# Mutating a nanobody against a YqcC-like protein

Our target was a YqcC-like domain-containing protein from Chromatiales.

Target sequence: MENVRPSTDQMLRQLEHIAHEMQQAGLWSDERPSEEALASPNPFCFDTLAFEEWLQWKFLPQMRELLEQFGTPPENCSMAPLAEHQFLELEEDTDRLLAEITEFDNLAWHFFNAR

Starting nanobody, numbered sequentially along the chain: QVQLVESGGGSVQAGGSLRLSCAASGSTSNIFIKAWFRQAPGKGREGVAVIIFLTDYMDAVKGRFTISQDNAKNTLYLQMNSLKPEDTAMYYCAAGTGLPARGASIGGGRMDYWGQGTQVTVSS

Co-folded model of the target and the binder:
């Protein structure tokens, strides 16, 4: 039973696990998205970034900052269903990455909704 | 099918506040992206605020607008403070099931469901 609230360090390490599995799956890019894609007038560049680009260039940095600065908690701690849906379209093997995203959802639920 | 219905629009003096609501009904379990858009007369529709696990905002509204949701009520909100005449627009609630596939076209119109819109008018 895992109802102990994770520490900030545990949350940050889980983000590192996600980044690691993105690299292992071949979904991590050394090249920043184009300035046109990142300059989208829409929030999160959700009209110009594929899910894995959003994950690498928006989600991971912003979640790290939120955790380090004790920012406003997200209202929804359920990223794994979206990730599973998006990964069905990919040729890459994303099983381990999805497992790490699922674990992040579980940790985030306990971290942000501490009893 | 998902149906979205906005409310809370109206007229307000500059500096005022409004809270928009968007009630969702139908099969909402596959909705992962929730957003507010706006469109002023003669302009394109632009994203104002979005929730994809985290929230984000267009630069012009950061610090003034807050997107939030009440999952128990299937309702999305936009709290609009310090309103300016340039915020005058038709505001739309939108919901999506995913981000674009790799290599898909870039641009608006990617949300799967849209409300009818609610008018916000900010006078000097």
């Amino acid at each position: 039973m895992e109802n102990v609230r994770p520490s900030t360090d545990q949350m940050l390490r889980q983000l590192e696990h996600i980044a690691h599995e993105m690299q292992q799956a071949g979904l991590w890019s050394d090249e920043r998205p184009s300035e046109e894609a990142l300059a989208s007038p829409n929030p999160f560049c959700f009209d110009t970034l594929a899910f894995e680009e959003w994950l690498q260039w928006k989600f991971l940095p912003q979640m790290r900052e939120l955790l380090e600065q004790f920012g406003t908690p997200p209202e929804n701690c359920s990223m794994a269903p979206l990730a599973e849906h998006q990964f069905l379209e990919l040729e890459e093997d994303t099983d381990r990455l999805l497992a790490e995203i699922t674990e992040f959802d579980n940790l985030a639920w306990h971290f942000f909704n501490a009893r | 099918q998902v149906q979205l219905v906005e409310s809370g629009g109206g007229s307000v003096q500059a500096g005022g506040s409004l809270r928009l609501s968007c009630a969702a009904s139908g099969s909402t379990s596959n909705i992962f992206i929730k957003a507010w858009f706006r469109q002023a007369p003669g302009k394109g529709r632009e994203g104002v605020a979005v929730i994809i696990f985290l929230t984000d905002y267009m630069d012009a509204v950061k610090g003034r607008f807050t997107i939030s949701q009440d999952n128990a009520k299937n309702t999305l909100y936009l709290q609009m403070n310090s309103l300016k005449p340039e915020d005058t627009a038709m505001y739309y609630c939108a919901a999506g099931t995913g981000l674009p596939a790799r290599g898909a076209s870039i641009g608006g119109g990617r949300m799967d469901y849209w409300g009818q819109g609610t008018q916000v008018t900010v006078s000097s």

All structures and outcomes here were computed, and none was measured at the bench.

## I52G and D56L

We began with I52G and D56L in CDR2, which seemed to hurt predicted binding badly. The binder's I52 had rested on target W54, while its D56 lay against target P43 and F44 and hydrogen-bonded to the F44 backbone. Glycine has no side chain to pack, and leucine's cannot hydrogen-bond. No reliable pose emerged.

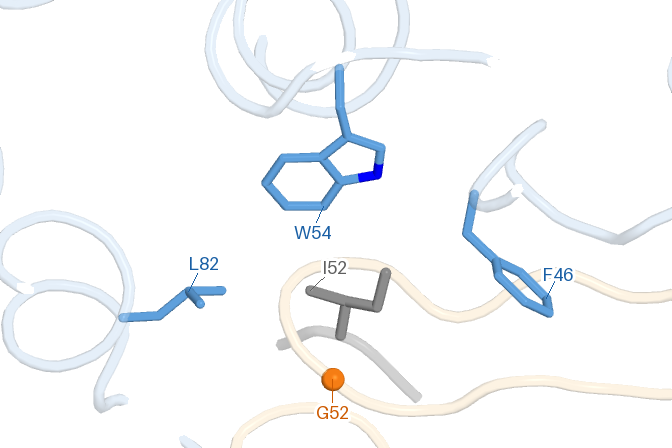
I52G overlaid on the parent's pose near target F46, W54 and L82, with the old side chain gray, the new orange and target residues blue. Throughout, dashed lines are the polar contacts of just the one model drawn; the text follows the consensus of the predictions, so the two can differ.

## L54I and D56N

For L54I with D56N, the predicted binding verdict was much worse. The binder's L54 had nestled among target F44, F59, Q62, M63 and P74. Isoleucine branches closer to the backbone and perhaps fitted poorly, while asparagine removed the charge at 56. Without a dependable pose, I could blame neither individually.

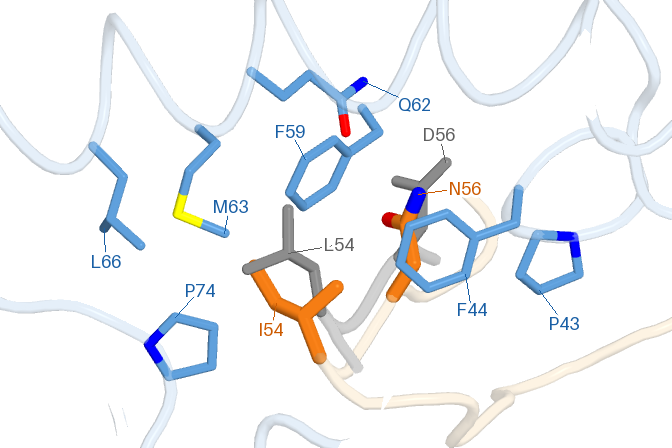
L54I and D56N beside target P43, F44, F59 and M63.

## Y57F and G107S

According to the prediction, the Y57F, G107S candidate bound far worse than the parent sequence. The original residues, in CDR2 and CDR3, had only brushed target P43 and D47 respectively. Those light contacts did not explain why the candidate could not be placed with confidence.

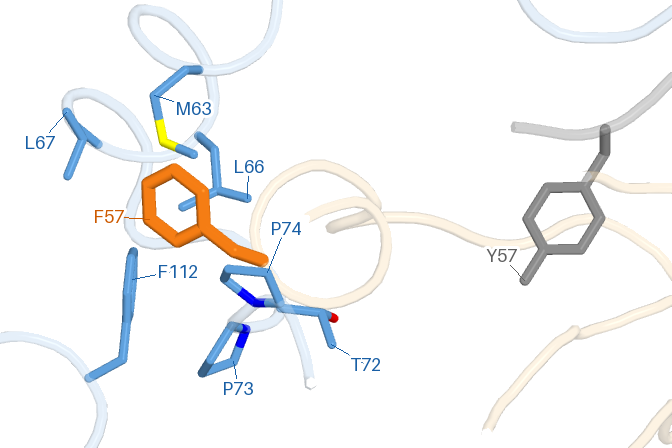
Y57F overlaid on the parent's pose, with target M63, L66 and P74.

## V50Y and D56S

Pairing V50Y with D56S appeared to damage modelled binding severely. The binder's V50 had sat against target P43, F44 and F46, where tyrosine may have been too bulky. Serine may have been too short to reach the target's F44 backbone. The pose was uncertain, and the starting design stayed our parent sequence.

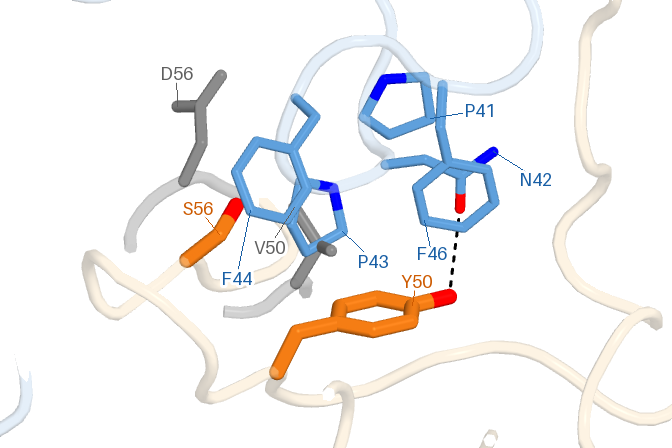
V50Y and D56S near target P43, F44 and F46.

## F32Y, A101P, A104E and I106V

With F32Y, A101P, A104E and I106V, predicted binding improved. In CDR1, Y32 kept the contacts with target P81 and L82 and added H85. In CDR3, P101 grazed target A50 instead of E89, E104 made no lasting contact, and V106 traded packing on target T48 for a brush with D47. The binder's L99 gained target A50, while its R102 lost a salt bridge to target E92. I could not single out a cause, but all four mutations entered the parent sequence.

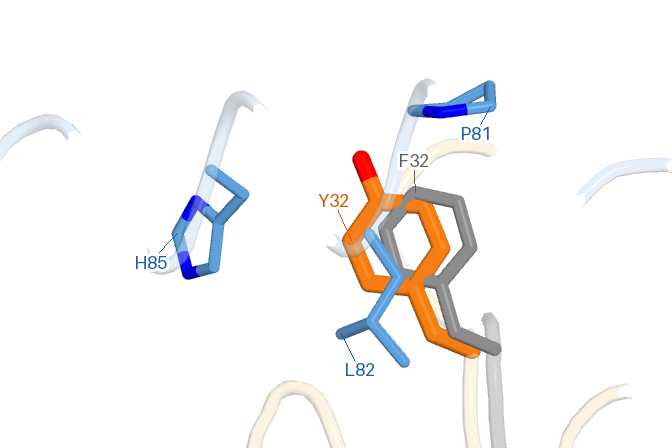
F32Y beside target P81, L82 and H85.

## F53W, D56M, P100D and G109Q

The model had the F53W, D56M, P100D, G109Q candidate binding far worse than the parent sequence. The binder's F53 had lain against target F59, P74, N76 through M79, and F104, where tryptophan might not fit. Methionine gave up the polar group at 56. The binder's P100 had packed against target D47 and L49, and its G109 had skimmed D47, so aspartate at 100 risked charge repulsion. No convincing pose was available to test these ideas.

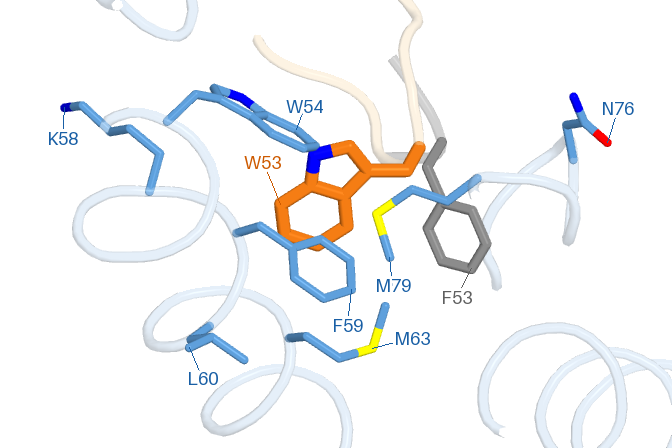
F53W overlaid on the parent's pose, among target W54, F59, M63 and M79.

## D56N, G98S, L99W and G109K

Together, D56N, G98S, L99W and G109K seemed to hurt predicted binding. The binder's N56 preserved aspartate's contacts, hydrogen bond included. Its S98 touched the target only lightly, and K109 made no steady contact. W99 kept leucine's packing on target F46, A50, F51 and W54, adding F44, Q86 and a hydrogen bond to the L49 backbone. But the pose shifted, costing framework contacts with target F46 and N42 and the binder's I52 contact with target W54. The larger ring may have displaced the nanobody.

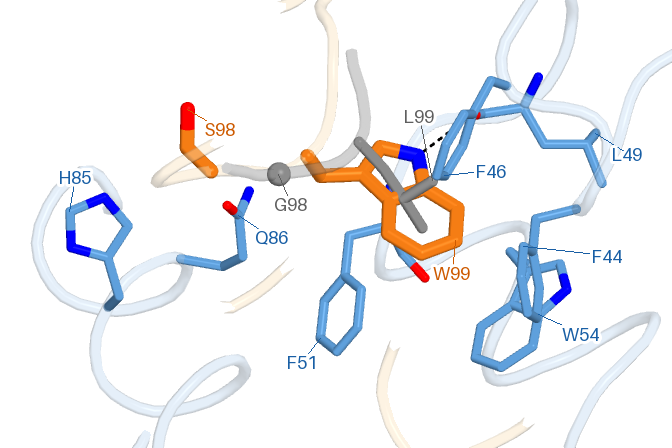
L99W and G98S with target F44, F46, W54 and Q86.

## Y32W, T55V, G98R and G109D

The computed verdict on Y32W, T55V, G98R and G109D was much weaker binding. The binder's Y32 had covered target P81, L82 and H85, while the other three positions had made only glancing contacts. Tryptophan and arginine may have crowded target L82, and aspartate may have repelled target D47, but no trustworthy pose resulted.

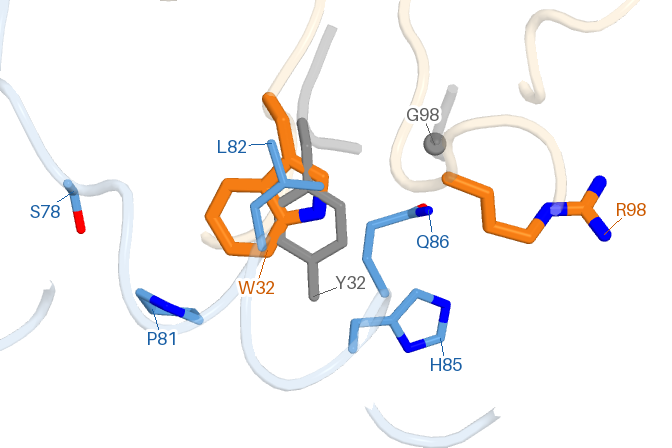
Y32W and G98R near target P81, L82, H85 and Q86.

## Y32R, V50M, F53W and L54V

The Y32R, V50M, F53W, L54V candidate was expected to bind far worse than the parent sequence. All four original residues had packed against largely nonpolar target surfaces. Adding charge at 32, enlarging 50 and 53, and shortening 54 plausibly spoiled that fit. The model found no secure placement.

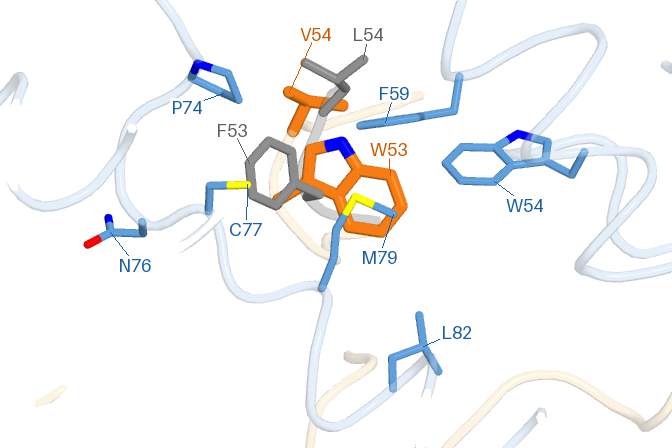
F53W and L54V with target W54, F59, P74 and M79.

## I52V and F53G

I52V with F53G appeared to weaken modelled binding. The binder's V52 packed against target F44 instead of W54, and G53 retained only faint contact with target C77 and M79. The binder's L54, L99 and P100 lost target Q62, A50 and L49 respectively, although L54 gained P74. Trimming both neighbors may have loosened the fit, so we kept neither.

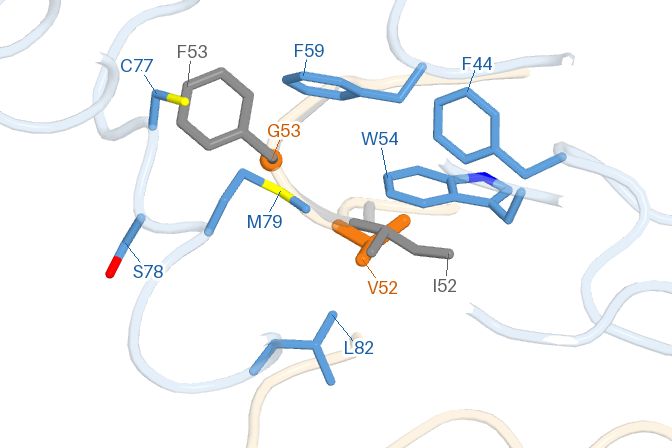
F53G and I52V near target F44, W54, C77 and M79.

## F53A and G107P

For F53A with G107P, predicted binding improved greatly. The binder's A53 only skimmed the surface phenylalanine had covered, including target F59, P74 and M79, and position 107 still had no steady contact. The binder's R110 gained a salt bridge to target E89, while its P100 lost target L49. Alanine may have relieved crowding without glycine's flexibility, or proline may have stiffened CDR3. The contacts could not decide this, and both mutations joined the parent sequence.

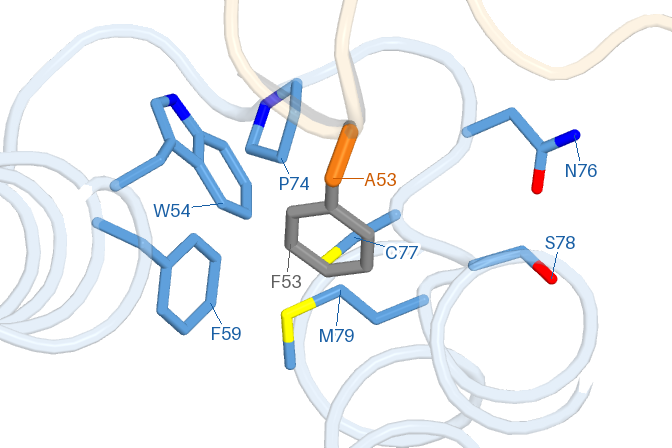
F53A with target W54, F59, P74 and M79.

## Y32N and L99F

According to the model, the Y32N, L99F candidate bound far worse than the parent sequence. The binder's N32 held target L82 but lost P81 and H85. F99 kept leucine's contacts and added packing on target L82 and Q86, and the binder's R102 regained target E92. Losing the ring at 32, or crowding at 99, may have outweighed those gains.

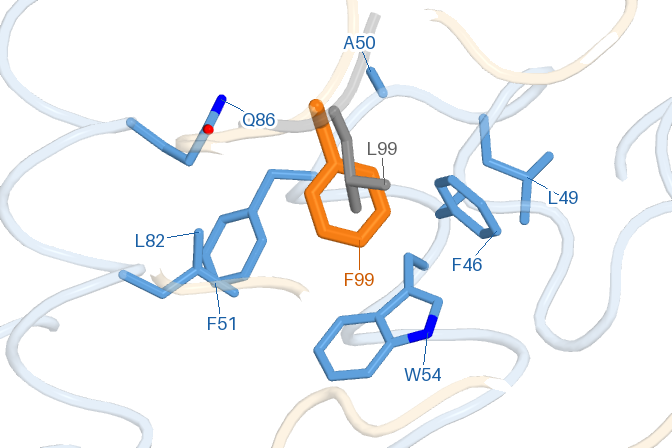
L99F among target F46, F51, W54 and L82.

## T55Y and P101L

T55Y and P101L seemed to lower predicted binding strength. Position 55 in CDR2 remained peripheral, brushing target F44 and E75 instead of F44 and Q62. The binder's L101 moved from proline's light touch on target A50 to pack against E89, and its R110 lost the salt bridge there. Replacing a charged partner with a greasy one may have been a poor trade.

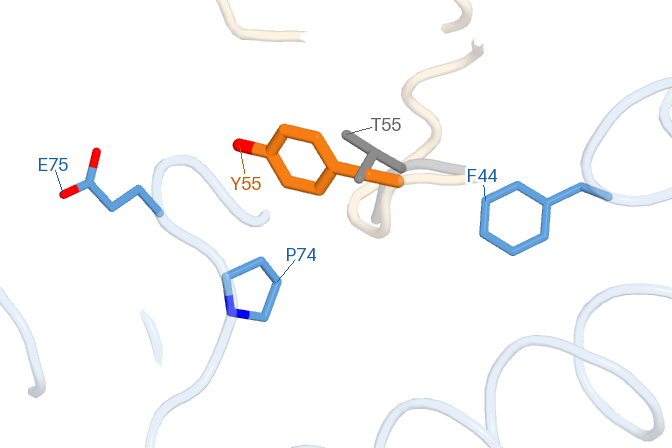
T55Y beside target F44, P74 and E75.

## I52T and D56E

For I52T with D56E, the modelled binding verdict was much worse. The binder's I52 had packed against target F44 and W54, whereas the smaller, polar threonine hardly reached W54. E56 kept aspartate's contacts, but the binder's L54 lost target Q62. I suspected the lost nonpolar packing, though the longer acid may also have strained CDR2.

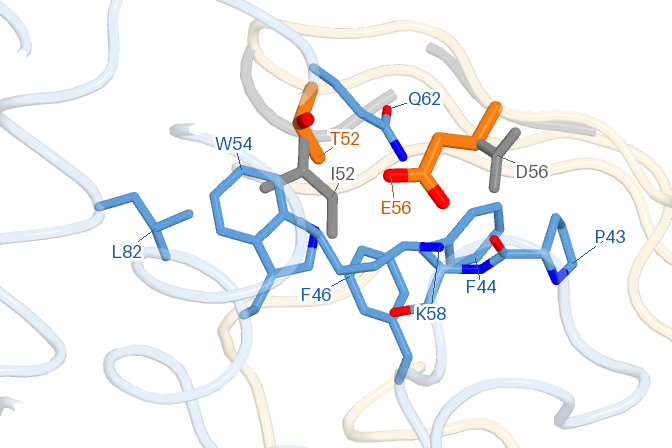
D56E and I52T with target P43, F44 and W54.

## Y32F and G108N

The prediction had the Y32F, G108N candidate binding better than the parent sequence. The restored F32 kept target P81, L82 and H85, suggesting that tyrosine's hydroxyl was dispensable. In CDR3, N108 grazed target F46 and D47 just as glycine had. These unchanged contacts left the gain unexplained, and we carried both mutations forward.

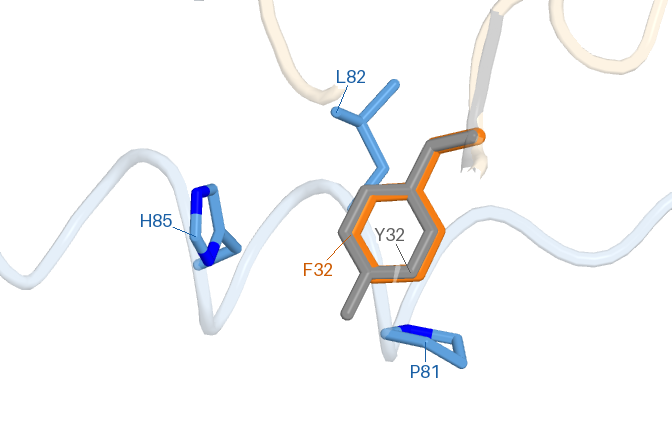
Y32F against target P81, L82 and H85.

## D56G and L99I

D56G with L99I appeared to harm computed binding severely. Glycine removed the side chain that had engaged target P43 and F44. Isoleucine reshaped the binder residue that had packed into the target's aromatic patch and hydrogen-bonded through its backbone to Q86. No credible pose remained, and the parent sequence stood.

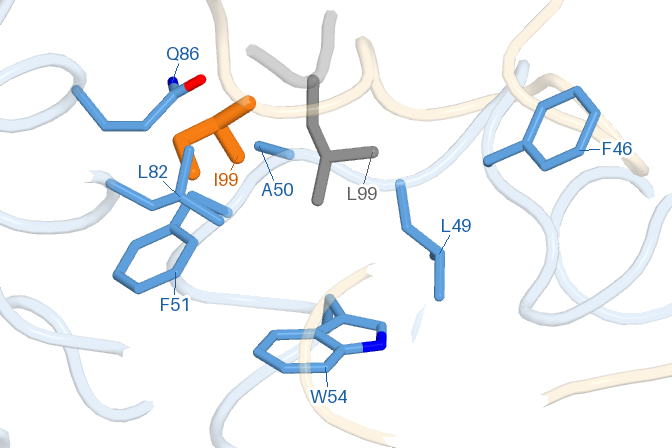
L99I overlaid on the parent's pose, among target F46, F51, W54 and Q86.

## The resulting design and the target's preferences

Our best design carried F53A, A101P, A104E, I106V, G107P and G108N. It had a confidently modelled interface and was predicted to bind far better than the start.

Final sequence: QVQLVESGGGSVQAGGSLRLSCAASGSTSNIFIKAWFRQAPGKGREGVAVIIALTDYMDAVKGRFTISQDNAKNTLYLQMNSLKPEDTAMYYCAAGTGLPPRGESVPNGRMDYWGQGTQVTVSS

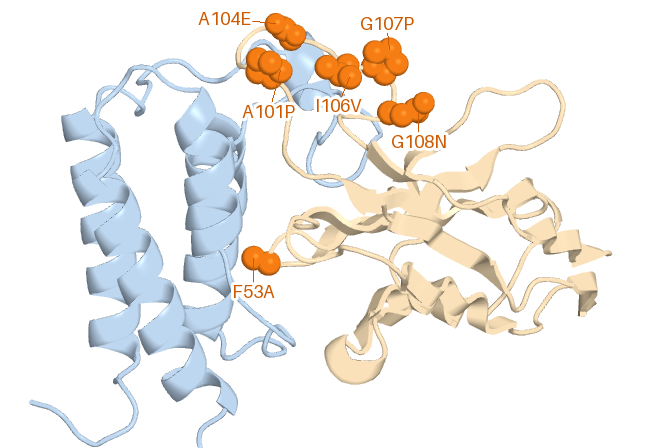
The whole final complex, with the target pale blue, the binder pale orange and side chains differing from the start as orange spheres.

Because mutations always came in groups, the lessons for each position are inferences. The predictions favored well-fitted nonpolar side chains around target F44, F46, F51, W54 and F59, supplied by the binder's V50, I52, L54 and L99, with F37 and M111 also covering F46. They favored phenylalanine at binder position 32 against target P81, L82 and H85, and aspartate at 56, hydrogen-bonded to the target's F44 backbone. The binder's R102 paired with target E52 and E53, and its R110 with target E89.

The predictions also favored alanine at binder position 53 together with proline at 107, despite lighter packing. They argued against tryptophan or glycine at 53, larger residues at 50, smaller ones at 52, and replacing L54, D56 or L99, even when a bigger ring at 99 touched more of the target.